An aspartate sits at the heart of this site, on a helix flanked by tyrosines and isoleucines, offering a negative charge amid oily side chains. It belongs to the target, a DUF402 domain-containing protein from Clostridium, and the binder is a helical minibinder of 68 residues.

Target sequence: MVYSNDRNKLLEMKLEKAKYLIKKLMKEQKYKYDYINYIDSQELPVDITQADTLHYSFCGVSYINELQISITFKTNHFEVLIFPHPILTDKESKKDAIIFINYVNNYIKLGRFYVDTDSFDIAWASNNISYDILEIFPDKIIKENIIEGMSYFIDISYSLSKLIKGEFNVKEACGYIDAIWDII

Starting binder: GFDKMFAFVEKKAKEGTIPLDEVDHLFQYIKFRAEPEEREEKFEIVAKYATKALDEDAVKAIMEKYRQ

The structures and binding effects here are a prediction model's guesses, presumably sensible ones, and none is measured.

That aspartate is target D155, and binder H25, Y29 and R33 meet it from helix 2. The same helix reaches target Y63 through D21 and target Y33, Y35 and F58 through F32, while helix 1 lies against target Y176, A179 and D182. Each step mutates the baseline, the best binder so far.

Q: Binder Y29 rests on target D155 and I180, and binder R33 forms salt bridges with target E148 and D155. What do Y29K and R33S do?

A: The pair is predicted to be neutral, so the baseline stays. Binder K29 pairs with target D155 and hydrogen-bonds to S151, while the serine finds no lasting partner. One positive charge may be compensating for the loss of another.

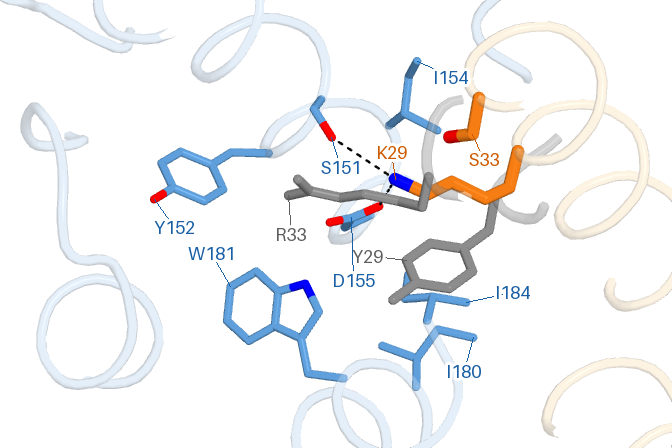
Y29K and R33S near target S151, D155 and I180, with old side chains gray, new ones orange and target residues blue. Each close-up shows one of several predicted models, with close polar atoms joined by dashes; the description keeps to bonds found in a majority of the models.

Q: Binder E22 lies against target Y158 and Y176, and binder Q28 hydrogen-bonds to the backbone of target G60 and S62. How do E22R and Q28R fare?

A: They are predicted to impair binding severely, and the binder can no longer be placed reliably. Arginines may be too long for these spots, but there are no contacts to confirm it.

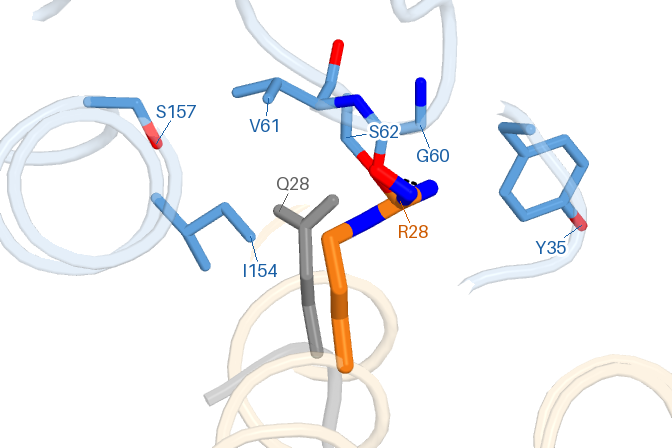
Q28R beside target G60, V61, S62 and I154.

Q: Binder D21 touches target Y63 and pairs with K162; binder H25 hydrogen-bonds to target Y176 and the backbone of I154 and D155. What follows from D21L and H25R?

A: The calculation strongly disfavors them and yields no dependable arrangement. Leucine cannot form a salt bridge, and arginine probably cannot copy the compact ring's hydrogen bonds, though either mutation could be responsible.

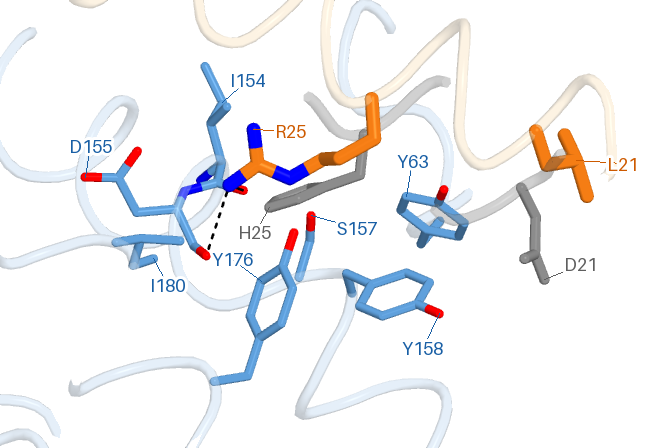
H25R and D21L among target Y63, D155, Y158 and Y176.

Q: Binder D24 grazes target S62 and Y63, and binder K31 forms a salt bridge with target D34. What about D24A with K31Y?

A: This step is predicted to improve binding, and both mutations enter the baseline. Binder Y31 leans on target Y35, the alanine has no regular partner, and the binder's N-terminal end gains contacts with target A179. Ring packing plausibly outweighs an exposed salt bridge, although the tyrosine is not tested alone.

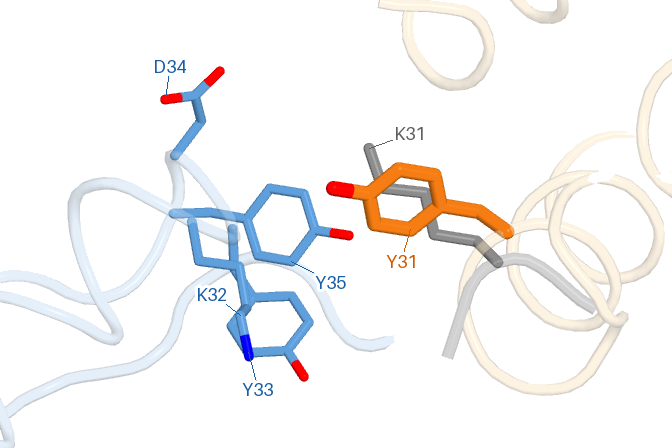
K31Y next to target K32, Y33, D34 and Y35.

Q: Binder D21 hydrogen-bonds to target Y63, and binder F32 nestles against target Y33, F58 and I154. What happens with D21V and F32H?

A: Together they are predicted to be highly deleterious. The valine touches target Y63 without hydrogen bonding, and the histidine keeps target Y33 and I154 but loses F58. A polar ring probably suits this oily patch poorly, and the missing hydrogen bonds may add to the cost.

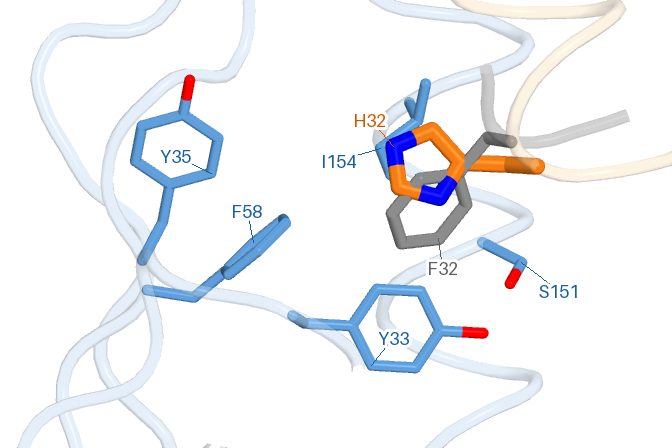
F32H with target Y33, F58 and I154.

Q: Binder K12 lies on target F168 and pairs with E172, while binder A24 has no consistent contact. How does the design respond to K12E and A24L?

A: Predicted binding is greatly impaired, with no trustworthy placement of the binder. The glutamate may be repelled by target E172, and the leucine may crowd the neighboring target loop.

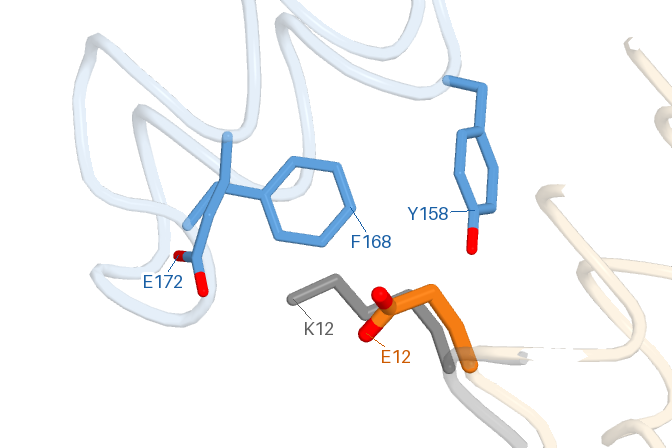
K12E near target Y158, F168 and E172.

Q: Binder K4 touches target A179 and pairs with D182, and binder R33 pairs with target D155. What comes of K4M and R33Y?

A: They are heavily disfavored by the calculation. The binder shifts, with the methionine on target I183 and the new tyrosine hydrogen-bonding to target D155 and the S151 backbone. These uncharged side chains apparently fail to make up for the lost salt bridges.

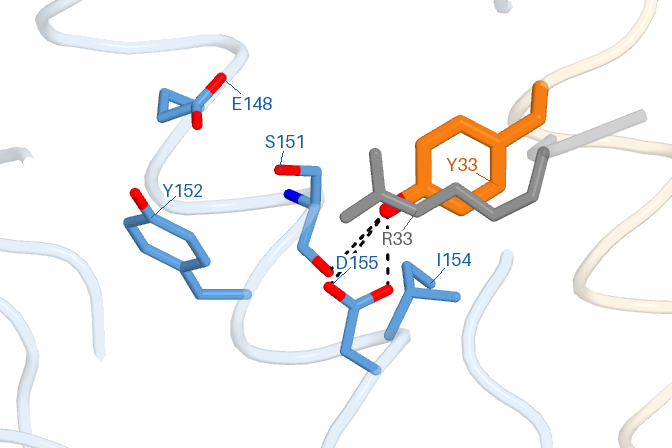
R33Y beside target E148, S151 and D155.

Q: Binder Y31 rests on target Y35, and binder Y66 currently has no stable partner. What is the effect of Y31W and Y66E?

A: The mutations are predicted to impair binding sharply, leaving the binder's position uncertain. Tryptophan may be too bulky beside the target loop, but the contacts do not explain the result.

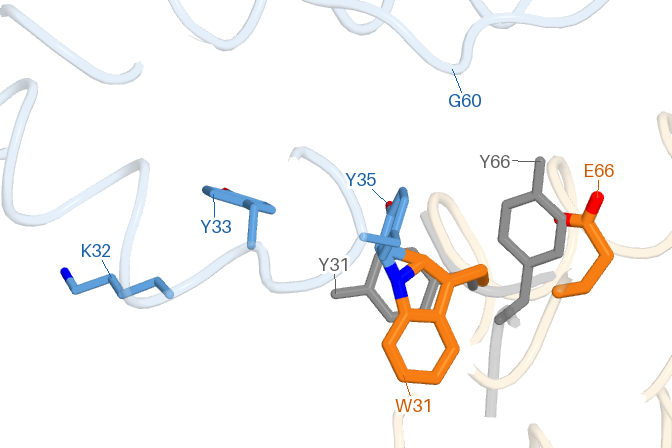
Y31W and Y66E with target Y33, Y35 and G60.

Q: Binder K4 pairs with target D182, while binder E22 hydrogen-bonds to target Y158 and pairs with K162. Where do K4Y and E22S lead?

A: This step is predicted to be deleterious. The tyrosine lies across target A179, D182 and I184, and the serine still touches target Y158. Both positions give up salt bridges, although binder D21 takes over target K162, which may soften the loss.

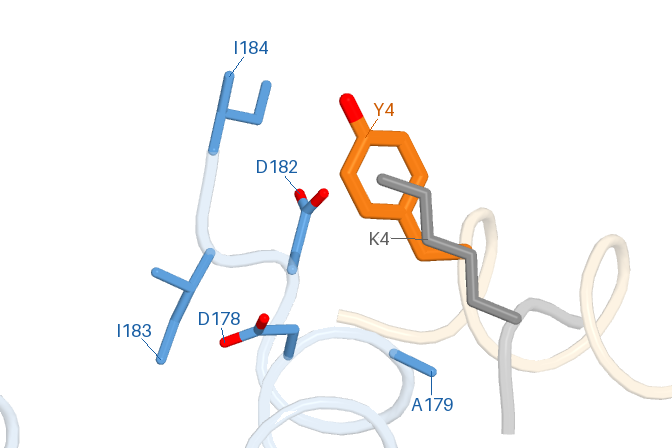
K4Y near target A179, D182 and I184.

Q: Binder F8 covers target F168, G175, Y176 and A179, and binder Y29 sits on target I180. How do F8I and Y29H compare?

A: The calculation disfavors them by a wide margin and settles on no clear complex. Both side chains shrink, so a loss of packing along the target helix is a reasonable guess.

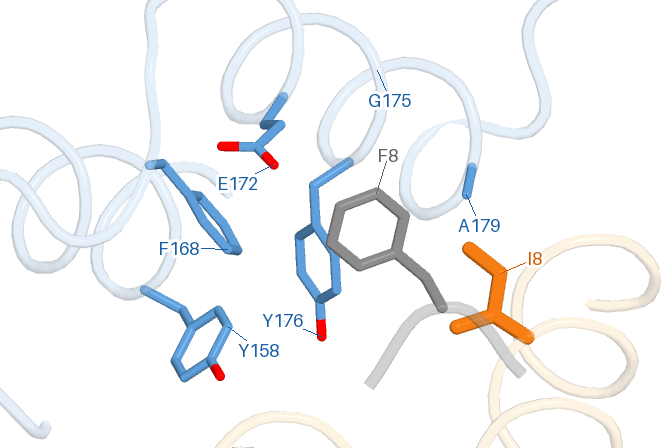
F8I facing target F168, G175, Y176 and A179.

Q: Binder Y29 sits on target I180, while binder A47, in helix 3, makes no lasting contact. What do Y29R and A47S bring?

A: They are predicted to be beneficial and are carried forward. Binder R29 still touches target I180, hydrogen-bonds to its backbone and adds a salt bridge with target D155. The binder shifts, bringing the backbone of its F2 and D3 to target D182. Since the serine has no regular partner, arginine is the likelier cause. Unlike the earlier lysine, it adds its charge with binder R33 still present.

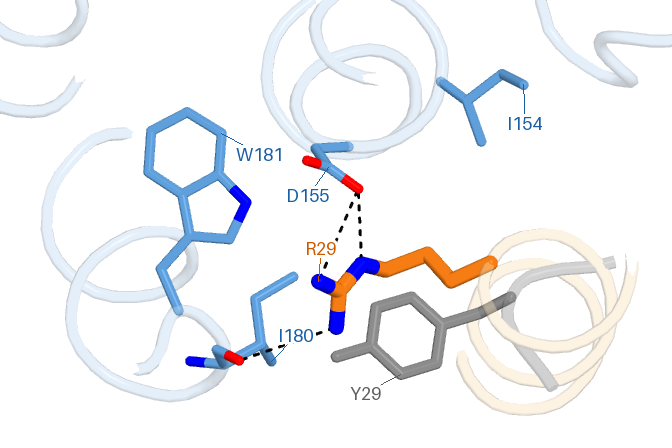
Y29R beside target I154, D155, I180 and W181.

Q: Binder H25 is tucked among target Y63, D155, Y158 and Y176, and binder R33 bridges target E148 and D155. What happens with H25S and R33W?

A: A large impairment of binding is predicted, and no reliable complex emerges. Serine is probably too small to fill the histidine's niche, and tryptophan has no charge to offer the acids.

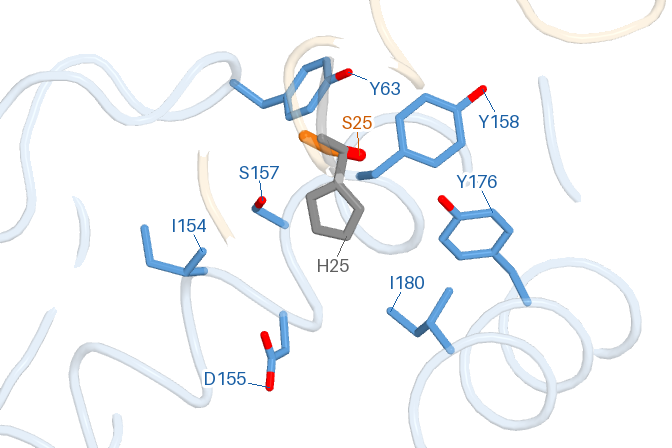
H25S among target Y63, D155, Y158 and Y176.

Q: Binder F2 and K4 hydrogen-bond through their backbone to target D182, and the lysine also bonds to the backbone of target D178 and W181. What about F2H with K4Y?

A: The pair is predicted to be strongly deleterious. The tyrosine rests on target D182 and I184, but the hydrogen bonds from binder positions 2 to 4 disappear. The lysine may be what holds this end of helix 1 in place.

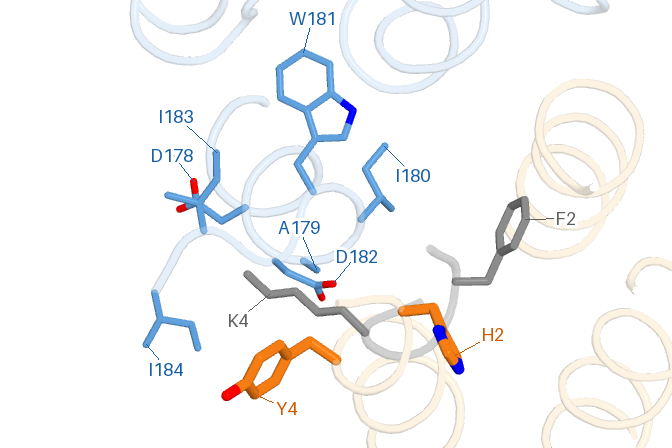
K4Y and F2H near target D178, W181, D182 and I184.

Q: Binder K4 engages target D178, W181 and D182, and binder P19, in a loop, only brushes target Y158. How do K4W and P19Y fare?

A: The calculation strongly disfavors this step. The tryptophan lies on target D182 and I184 and keeps the backbone bond to D182, while the tyrosine finds no steady partner. The bonds to target D178 and W181 are gone, suggesting that a ring cannot replace lysine's amino group here.

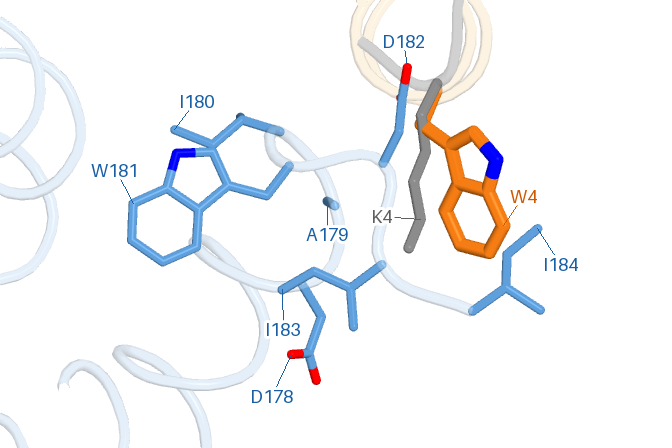
K4W with target D178, W181, D182 and I184.

Q: Binder E22 lies against target Y158 and Y176, and binder R33 pairs with target E148 and D155. What follows from E22K and R33Q?

A: They are predicted to impair binding greatly, and the binder's placement becomes doubtful. Glutamine forfeits the salt bridges, and lysine puts a positive charge near target K162; either could account for the result.

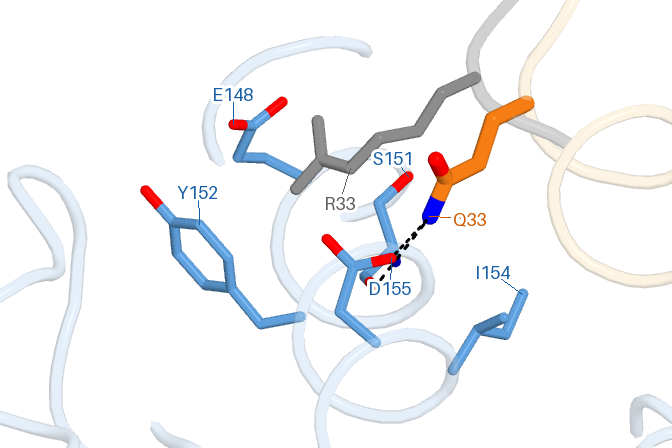
R33Q beside target E148, S151 and D155.

Q: Binder D3 hydrogen-bonds through its backbone to target D182, and binder A24 just skims target Y63. What do D3E and A24D do?

A: The calculation favors them, and they join the baseline. The restored binder D24 hydrogen-bonds to target S62, as binder Q28 now does, while the glutamate hardly reaches target D182. The gain may come from these bonds to the serine, which would also suggest that D24A was a passenger alongside K31Y.

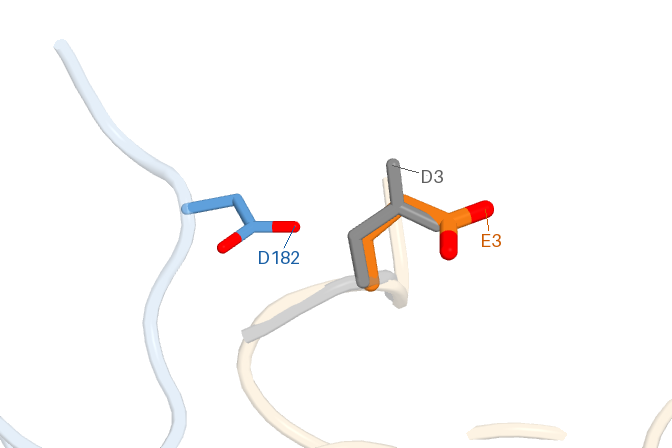
D3E next to target D182.

Q: Binder D21 hydrogen-bonds to target Y158 and pairs with K162; binder H25 bonds to target Y176 and the backbone of I154 and D155. What comes of D21M and H25Y?

A: This combination is predicted to be severely deleterious. The methionine holds only target Y63. The tyrosine extends its packing to target I180 but drops the hydrogen bonds to I154 and Y176. Extra bulk seems a poor trade for well-aimed polar contacts.

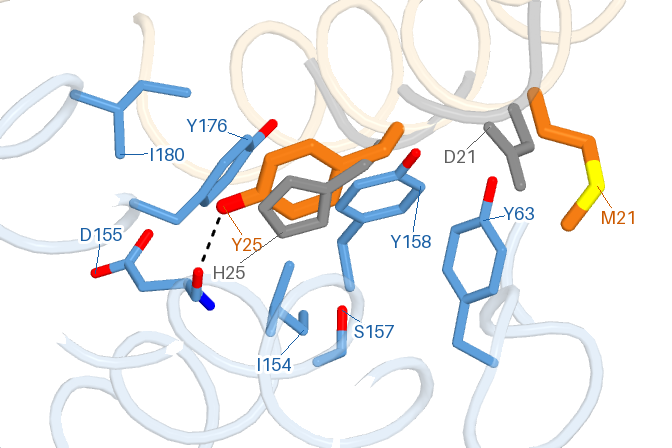
H25Y and D21M among target Y63, Y158, Y176 and I180.

Q: Binder D24 hydrogen-bonds to target S62, and binder P36, at the start of helix 3, rests on target K32. What is the effect of D24Y and P36W?

A: They are predicted to impair binding substantially. The tyrosine has no persistent contact, the tryptophan scarcely meets target K32, and binder H25 loses its bond to the target I154 backbone. The large rings appear to unsettle the interface while adding little.

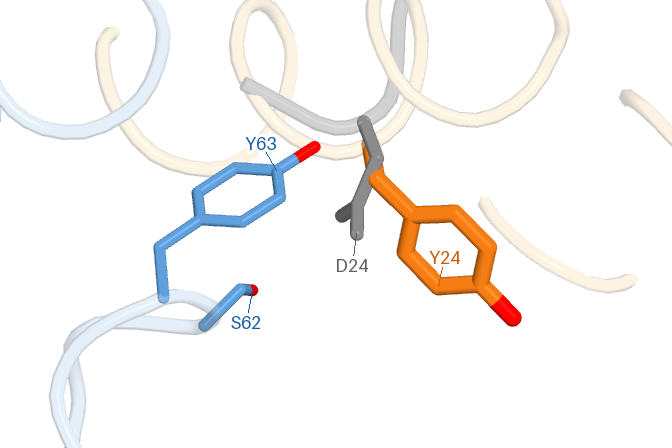
D24Y beside target S62 and Y63.

The best design is the baseline reached with D3E and A24D, and the calculation favors it far above the start. With position 24 back to aspartate, its net mutations are D3E, Y29R, K31Y and A47S.

Final binder: GFEKMFAFVEKKAKEGTIPLDEVDHLFQRIYFRAEPEEREEKFEIVSKYATKALDEDAVKAIMEKYRQ

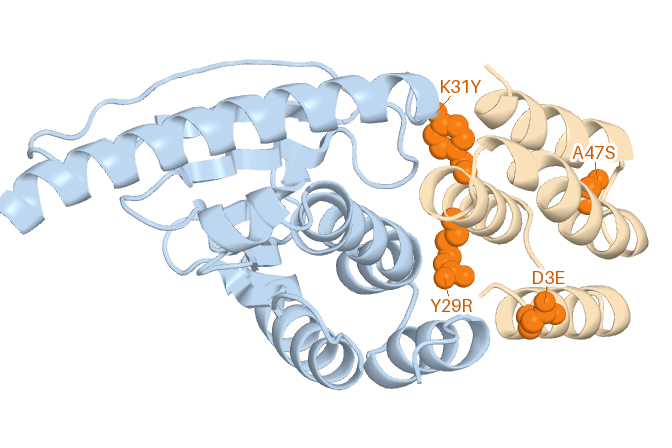
The whole final complex, with the target pale blue, the binder pale orange and side chains that differ from the start as orange spheres.

Because mutations come in pairs, the needs of single positions are inferences. The predictions favor a binder whose helix 2 matches the target's charges: arginines at 29 and 33 around target D155, the latter also reaching E148, and acids at 21 and 22 near target Y158 and K162. They favor a histidine at 25 to hydrogen-bond among the target's tyrosines, with binder D24 and Q28 meeting target S62. Aromatic packing is preferred at binder F8, against target Y176, A179 and I180, and at binder Y31 and F32, beside target Y33. At position 4 they favor lysine, which reaches the backbone of target D178 and W181.

What the predictions advise against is removing the charge at binder position 33, reversing it at 12 or 22, replacing H25, or putting oily or aromatic side chains at 4, 21 and 24, where this target offers polar partners.